Interviewer: The target is the crossover junction endodeoxyribonuclease RusA from Nitrospirota.

Target sequence: MPAGRRRTGSHRSQVSVRVVSYRPAAKSEPVSKQPSASDLRPTVRQTHPRVPLHIPESSAVVTGESLDITLPVPPSINHQYATVQGRRVLSSAGRTYKEHVGQQIWLALSRSPHKRALLHRLQSESLALSIRFYFTSPLRRDVDGGLKIAQDALCEGIGLNDNRIVETHLYKDVDRANPRIRIALSLAAR

Starting minibinder: QDEDEDEFLDELFGRMLKFFLRMFLRKLREIMKDRDRKESRERIKELVEEFLEFFLEVYEDFFKN

Designer: All structures here are computed, so every effect on binding is a prediction rather than a measurement.

Interviewer: The first variant is F19Q+K27D+E50D. What do those binder residues touch?

Designer: F19 lies against target E99, G102, Q103, W106 and G157, K27 forms a salt bridge with E99, and E50 meets L53. The variant is predicted to be severely damaging, and no reliable binding mode emerges. Losing an aromatic ring and placing an acid near E99 could both contribute.

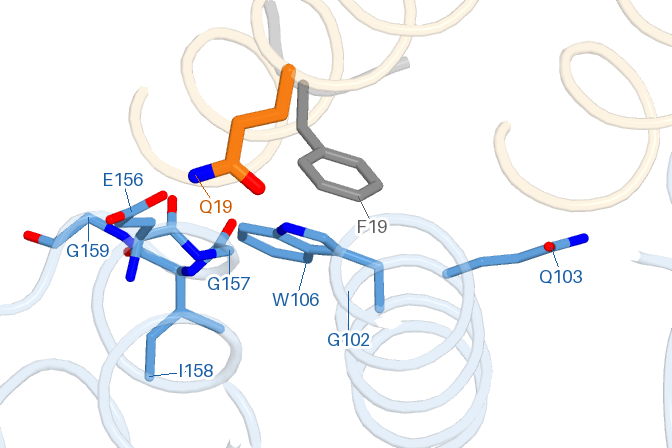
F19Q overlaid on the baseline pose near target G102, Q103 and W106, with the old side chain gray, the new one orange and target residues blue. In every panel, a dashed line is a polar contact in that particular model; the text counts only contacts that most of the models share.

Interviewer: What about L9Q+E46F+F54Y?

Designer: L9 rests on target R116, E46 has no stable partner, and F54, on the second helix, contacts I55 and Q103. This is inferior by the score. The binder shifts, Q9 hydrogen-bonds to R116, and Y54 bonds to the Q103 backbone but leaves I55. The new bonds may not repay the lost hydrophobic contact.

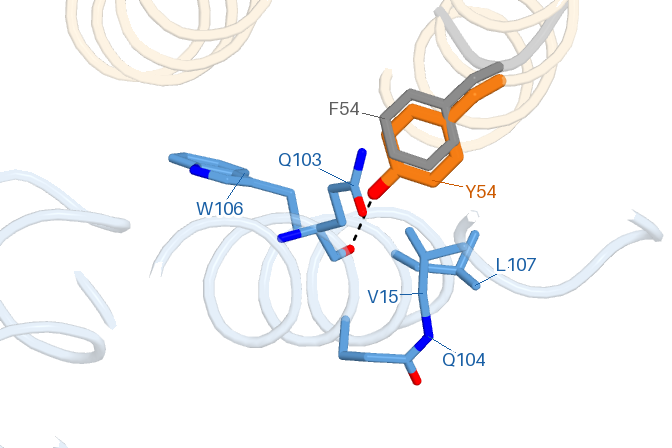
F54Y near target Q103, W106 and L107, with the old binder overlaid on the new pose.

Interviewer: And R15F+F19E+E39Q+E50L?

Designer: R15 leans on target W106 and hydrogen-bonds to Q123, F19 covers the patch around G102, E50 touches L53, and E39 is free. The set is far inferior by the score, with no dependable placement. A charge at 19 probably suits that patch poorly, and phenylalanine cannot make R15's hydrogen bond.

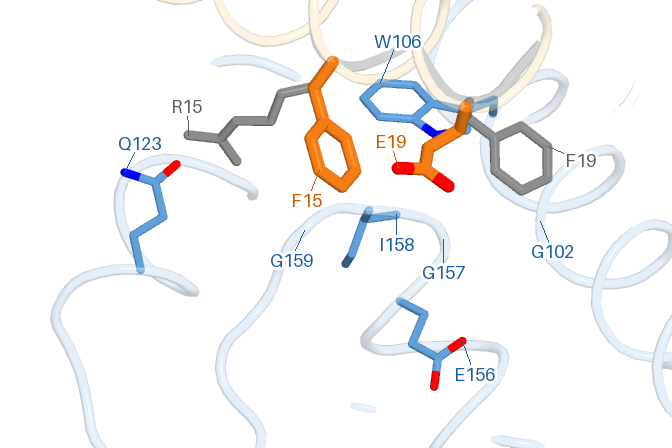
F19E and R15F overlaid on the baseline pose near target W106, Q123 and G157.

Interviewer: How does F8E+R43L+F51L+E57K fare?

Designer: F8 sits against target R116, L119, H120 and Q123, and E57 pairs with R111. R43 only grazes P49, and F51 has no steady contact. The variant is predicted to be advantageous, so all four mutations enter the baseline. In a shifted pose, E8 contacts R116, K57 lies on L107, L51 brushes Q103 and L43 is free. Binder L12 gains W106 and K115. An acid may suit the basic surroundings of R116, but no mutation can be credited alone.

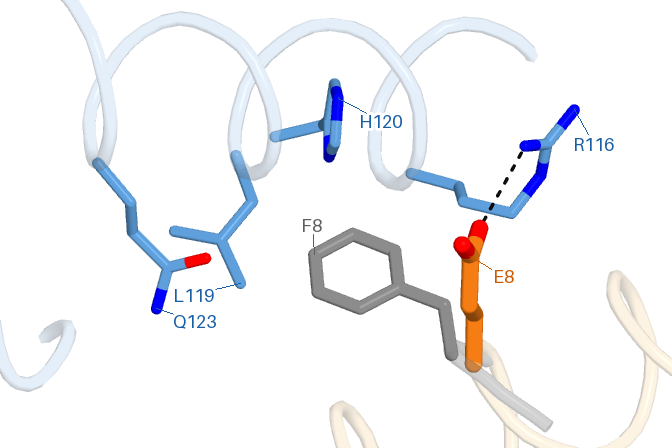
F8E beside target R116, L119, H120 and Q123.

Interviewer: From that baseline, what does E8F+F19D+E30D do?

Designer: E8 contacts target R116, F19 spans E99, G102, Q103 and W106, and E30 skims S92. The prediction is heavily damaging, without a credible complex. Phenylalanine at 8 was compatible with the starting pose, so I suspect the short, charged aspartate at 19 more.

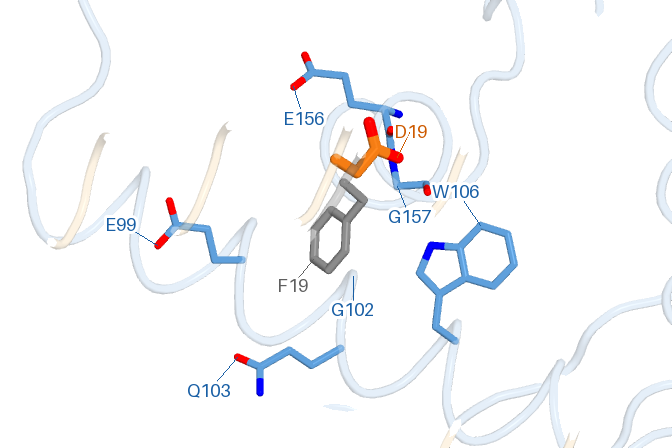
F19D overlaid on the baseline pose near target E99, Q103 and W106.

Interviewer: Take L12Q+F19W+V58I.

Designer: L12 touches target W106, K115 and L119, F19 reaches from E99 to W106, and V58 nestles against W106, L107 and S110. By the score, this is markedly inferior. The binder moves, Q12 keeps only L119, and W19 gains G157 but loses W106, as does binder R15. I58 retains valine's partners. Weaker coverage of W106 may explain the result.

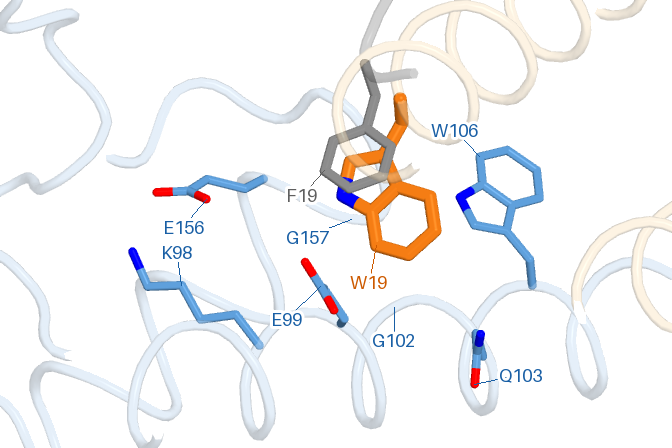
F19W among target E99, G102, Q103, W106 and G157.

Interviewer: What happens with F19L+E39D+E46Q?

Designer: Of these, only F19 has steady contacts, along the target helix bearing Q103 and W106. The change is predicted to be very damaging, and the binder finds no convincing position. Since the other mutations are conservative and make no change to a steady contact, I infer that leucine cannot replace the broad aromatic face.

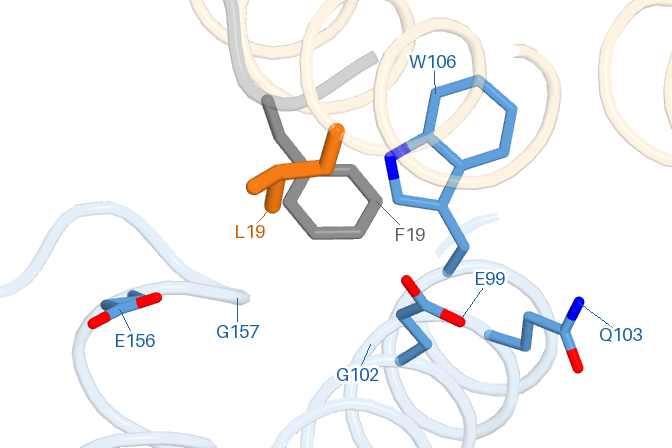
F19L near target G102, Q103 and W106.

Interviewer: And E39R+D61E+F62T?

Designer: E39 is unengaged. D61 touches target S110 and forms a salt bridge with R111, while F62 rests on S110 and K115, with a backbone hydrogen bond to the latter. The variant is much inferior by the score. E61 loses the salt bridge, T62 hardly reaches its partners, and binder F19 slides off Q103 and W106. This end of the second helix may help hold the whole binder in register.

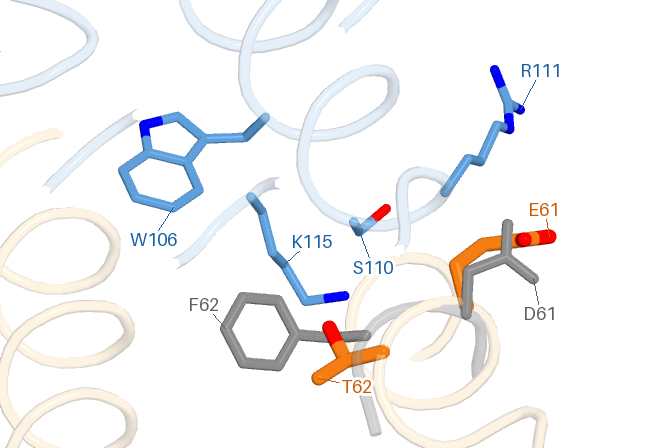
D61E and F62T beside target S110, R111 and K115.

Interviewer: What is the prediction for R15K+V58P+N65A?

Designer: R15 contacts target W106 and L119 and bonds to the I158 backbone. V58 meets W106, L107 and S110, and N65 touches R111. The prediction is strongly damaging, with no trustworthy pose. Proline lacks the backbone hydrogen a helix needs, so it plausibly distorts this contact region, though the other mutations may add to the loss.

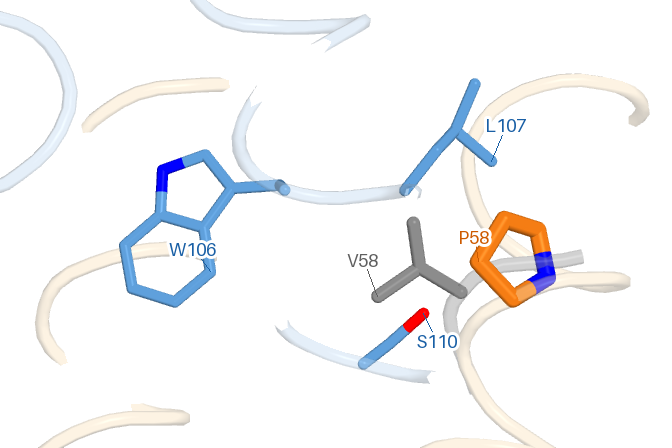
V58P overlaid on the baseline pose near target W106, L107 and S110.

Interviewer: How about L12F+R15K+F19I+F62Y?

Designer: L12, R15 and F19 all surround target W106, and F62 lies on S110 and K115. The combination is far inferior by the score. In the altered pose, F12 adds L109 and S110, but K15 keeps only W106, I19 leaves E99, G102 and Q103, and Y62 loses S110 and the backbone bond. Extra bulk at 12 apparently cannot offset those losses.

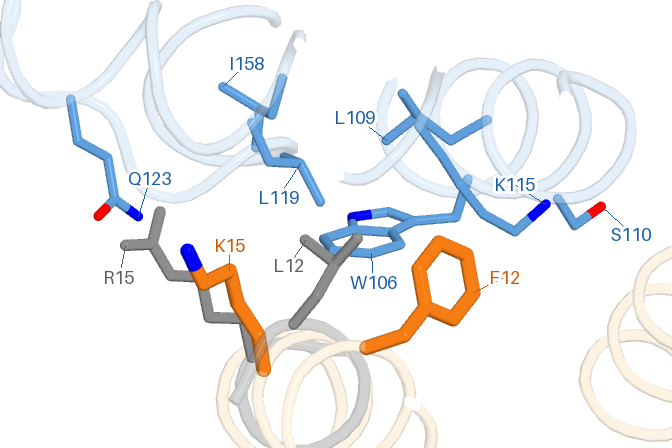
L12F and R15K near target W106, K115, L119 and I158.

Interviewer: What of L12Q+F19W+K27R?

Designer: L12 contacts target W106, K115 and L119, F19 covers E99, G102, Q103 and W106, and K27 pairs with E99. This variant is superior by the score and becomes the baseline. The binder resettles, with Q12 hydrogen-bonded to the R116 backbone, W19 against G102, Q103, W106 and G157, and R27 on H48 and E99. Binder E8 gains H120, while R15 gives up W106, L119 and I158.

Glycines leave room for a large ring, which may suit tryptophan. Yet L12Q+F19W fared badly alongside V58I, with W19 off W106. The pair's value therefore seems to depend on context: R27 may help, I58 may hurt, or both.

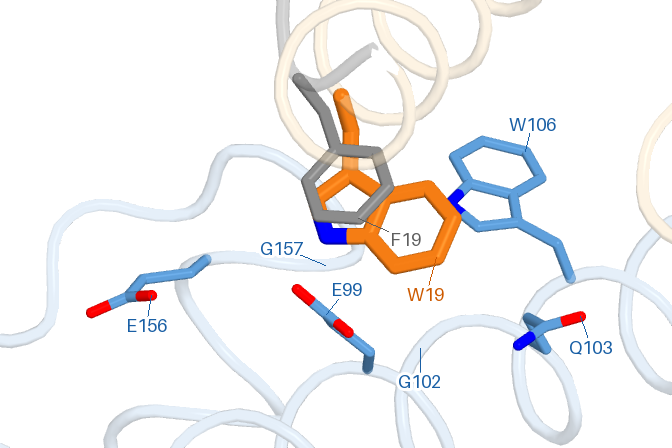
F19W beside target G102, Q103, W106 and G157.

Interviewer: On that baseline, consider E8V+R27Q+E50L+V58I.

Designer: E8 has a salt bridge to target R116 and a hydrogen bond to H120. R27 touches H48 and E99, E50 meets R50, and V58 contacts W106 and L107. The set is predicted to be highly damaging, and its placement is unresolved. Three charges vanish near oppositely charged target residues, which could be enough even without V58I.

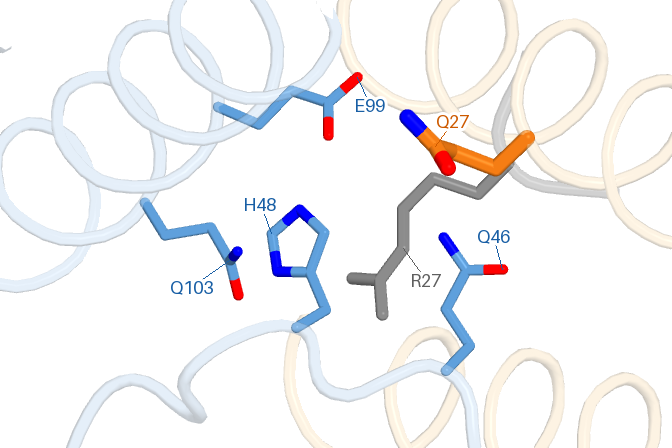
R27Q overlaid on the baseline pose near target H48 and E99.

Interviewer: And D34K+K57Y+V58I?

Designer: D34, in the binder's loop, has no regular partner. K57 lies along target L53 and L107, and V58 against W106 and L107. The score rates this greatly inferior, and no firm pose results. Two larger neighbors may crowd L107. V58I again accompanies a loss, although never on its own.

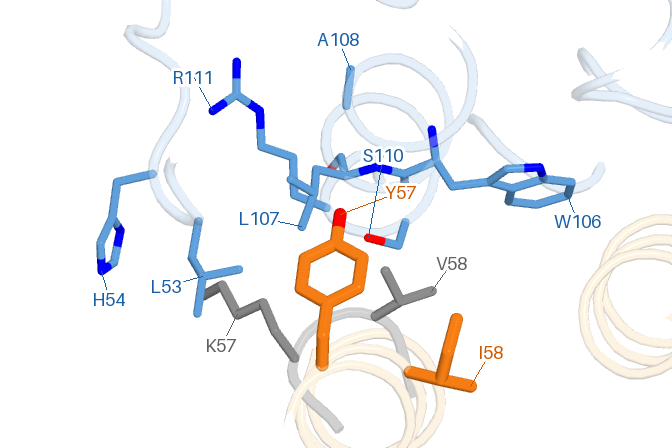
K57Y and V58I overlaid on the baseline pose near target L53, W106 and L107.

Interviewer: What does D34K+R37G+E53S change?

Designer: D34 and R37 make no lasting target contact, while E53 forms a salt bridge with target R50. The variant is predicted to be severely damaging. None of the new residues engages the target. The lost bridge may matter, and glycine could loosen the second helix, but the contacts alone hardly explain so large a drop.

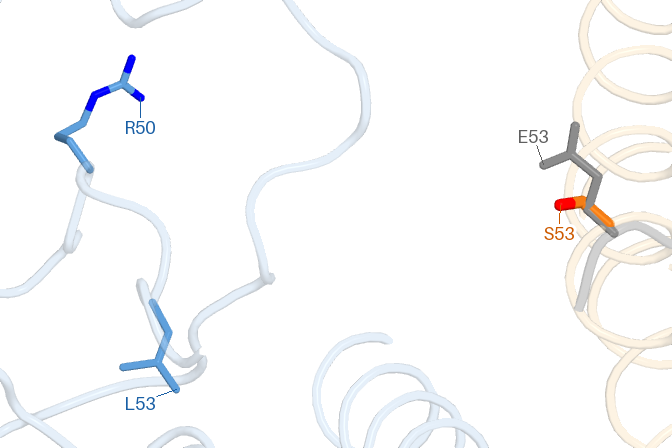
E53S near target R50 and L53.

Interviewer: How does R15T+W19N+E46W+F54S compare?

Designer: R15 touches target Q123, W19 fills the patch between W106 and G157, E46 pairs with R45, and F54 lies on Q103 and L107. It is far inferior by the score, with no reliable docking. Swapping two aromatics for small polar residues probably strips the center of the interface, and the acid facing R45 goes too.

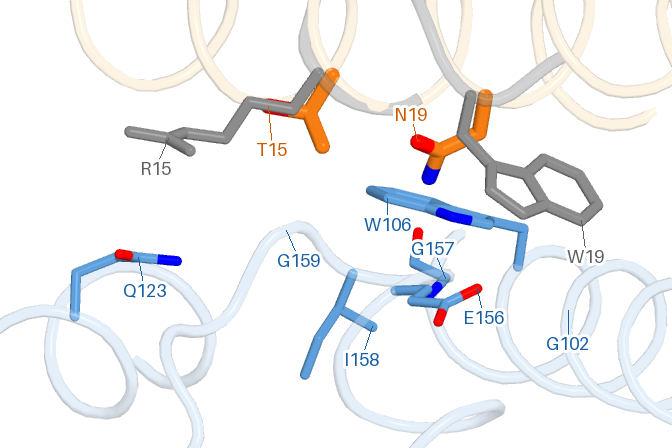
W19N and R15T overlaid on the baseline pose near target W106, Q123 and G157.

Interviewer: What about R22K+E50Q+F54I?

Designer: R22 has no steady partner, E50 contacts target R50, and F54 rests on Q103 and L107. The predicted effect is very damaging. The pose changes, Q50 moves to L53 and I54 to I55, and binder E8 and Q12 no longer lie against R116. Changes on the second helix thus seem able to disturb the first helix's grip.

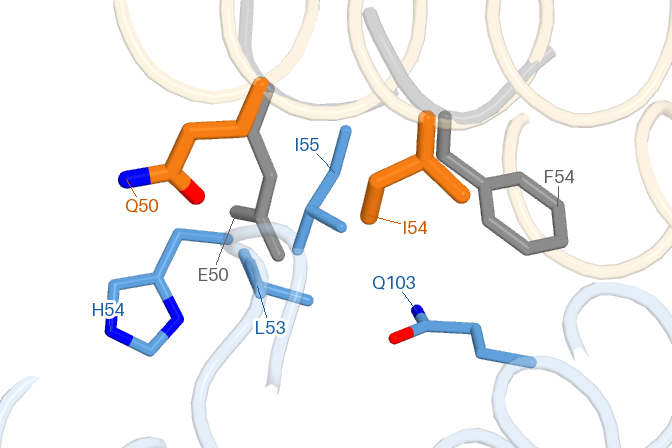
F54I and E50Q near target L53, I55 and Q103, with the old binder overlaid on the new pose.

Interviewer: And M23F+D34K+R35E+F54I?

Designer: M23 touches target E99 and Q103, F54 meets Q103 and L107, and loop residues D34 and R35 are unengaged. This is substantially inferior by the score and lacks a well-defined complex. Both side chains flanking Q103 change shape, which may spoil the fit, though the loop's reversed charges could also contribute.

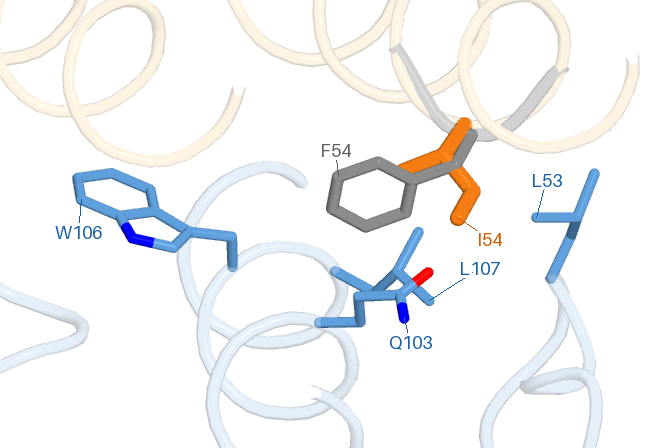
F54I overlaid on the baseline pose near target Q103, W106 and L107.

Interviewer: What comes of Q12N+R27I+E39A+L43A?

Designer: Q12 bonds to the target's R116 backbone and touches L119, R27 contacts H48 and E99, L43 leans on R45, and E39 is free. The variant is predicted to be strongly damaging, with no convincing arrangement. Asparagine may be too short for the backbone bond, and isoleucine offers E99 no complementary charge.

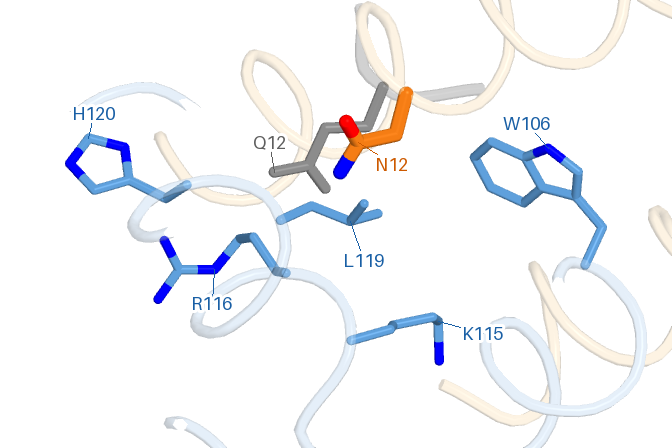
Q12N overlaid on the baseline pose near target R116, L119 and H120.

Interviewer: Which design is best overall?

Designer: The one carrying F8E+R43L+F51L+E57K and L12Q+F19W+K27R. It is far superior to the start by the score, and its interface is predicted with confidence.

Final minibinder: QDEDEDEELDEQFGRMLKWFLRMFLRRLREIMKDRDRKESRELIKELVEELLEFFLKVYEDFFKN

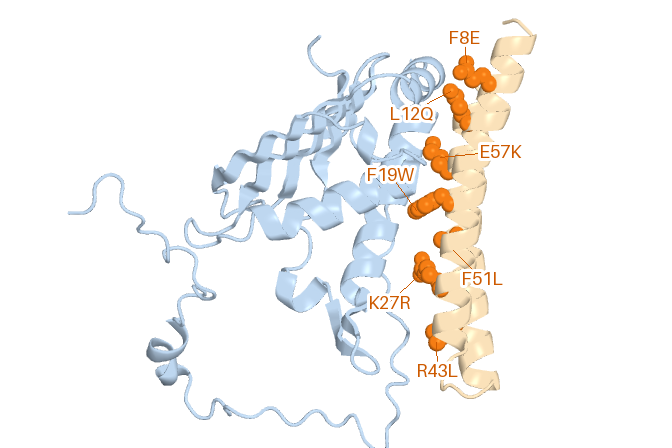
The final complex, with the target pale blue, the binder pale orange and side chains differing from the start as orange spheres.

Interviewer: What does this target want from a binder?

Designer: The predictions favor a hydrophobic center on the target helix carrying G102, Q103, W106 and L107. That means an aromatic at binder position 19, tryptophan in the best design, supported by M16, M23, F54 and a compact V58, with F62 against target S110 and K115.

Around that center, they favor complementary polar groups. Binder E5 and E8 pair with target R116, and Q12 reaches its backbone. Binder R26 and R27 face target E99, while binder E46 and E53 pair with target R45 and R50.

They disfavor polar or aliphatic residues at 19, replacing the phenylalanines at 54 and 62, isoleucine or proline at 58, and removing those complementary charges. Because the mutations always come in groups, each preference remains an inference.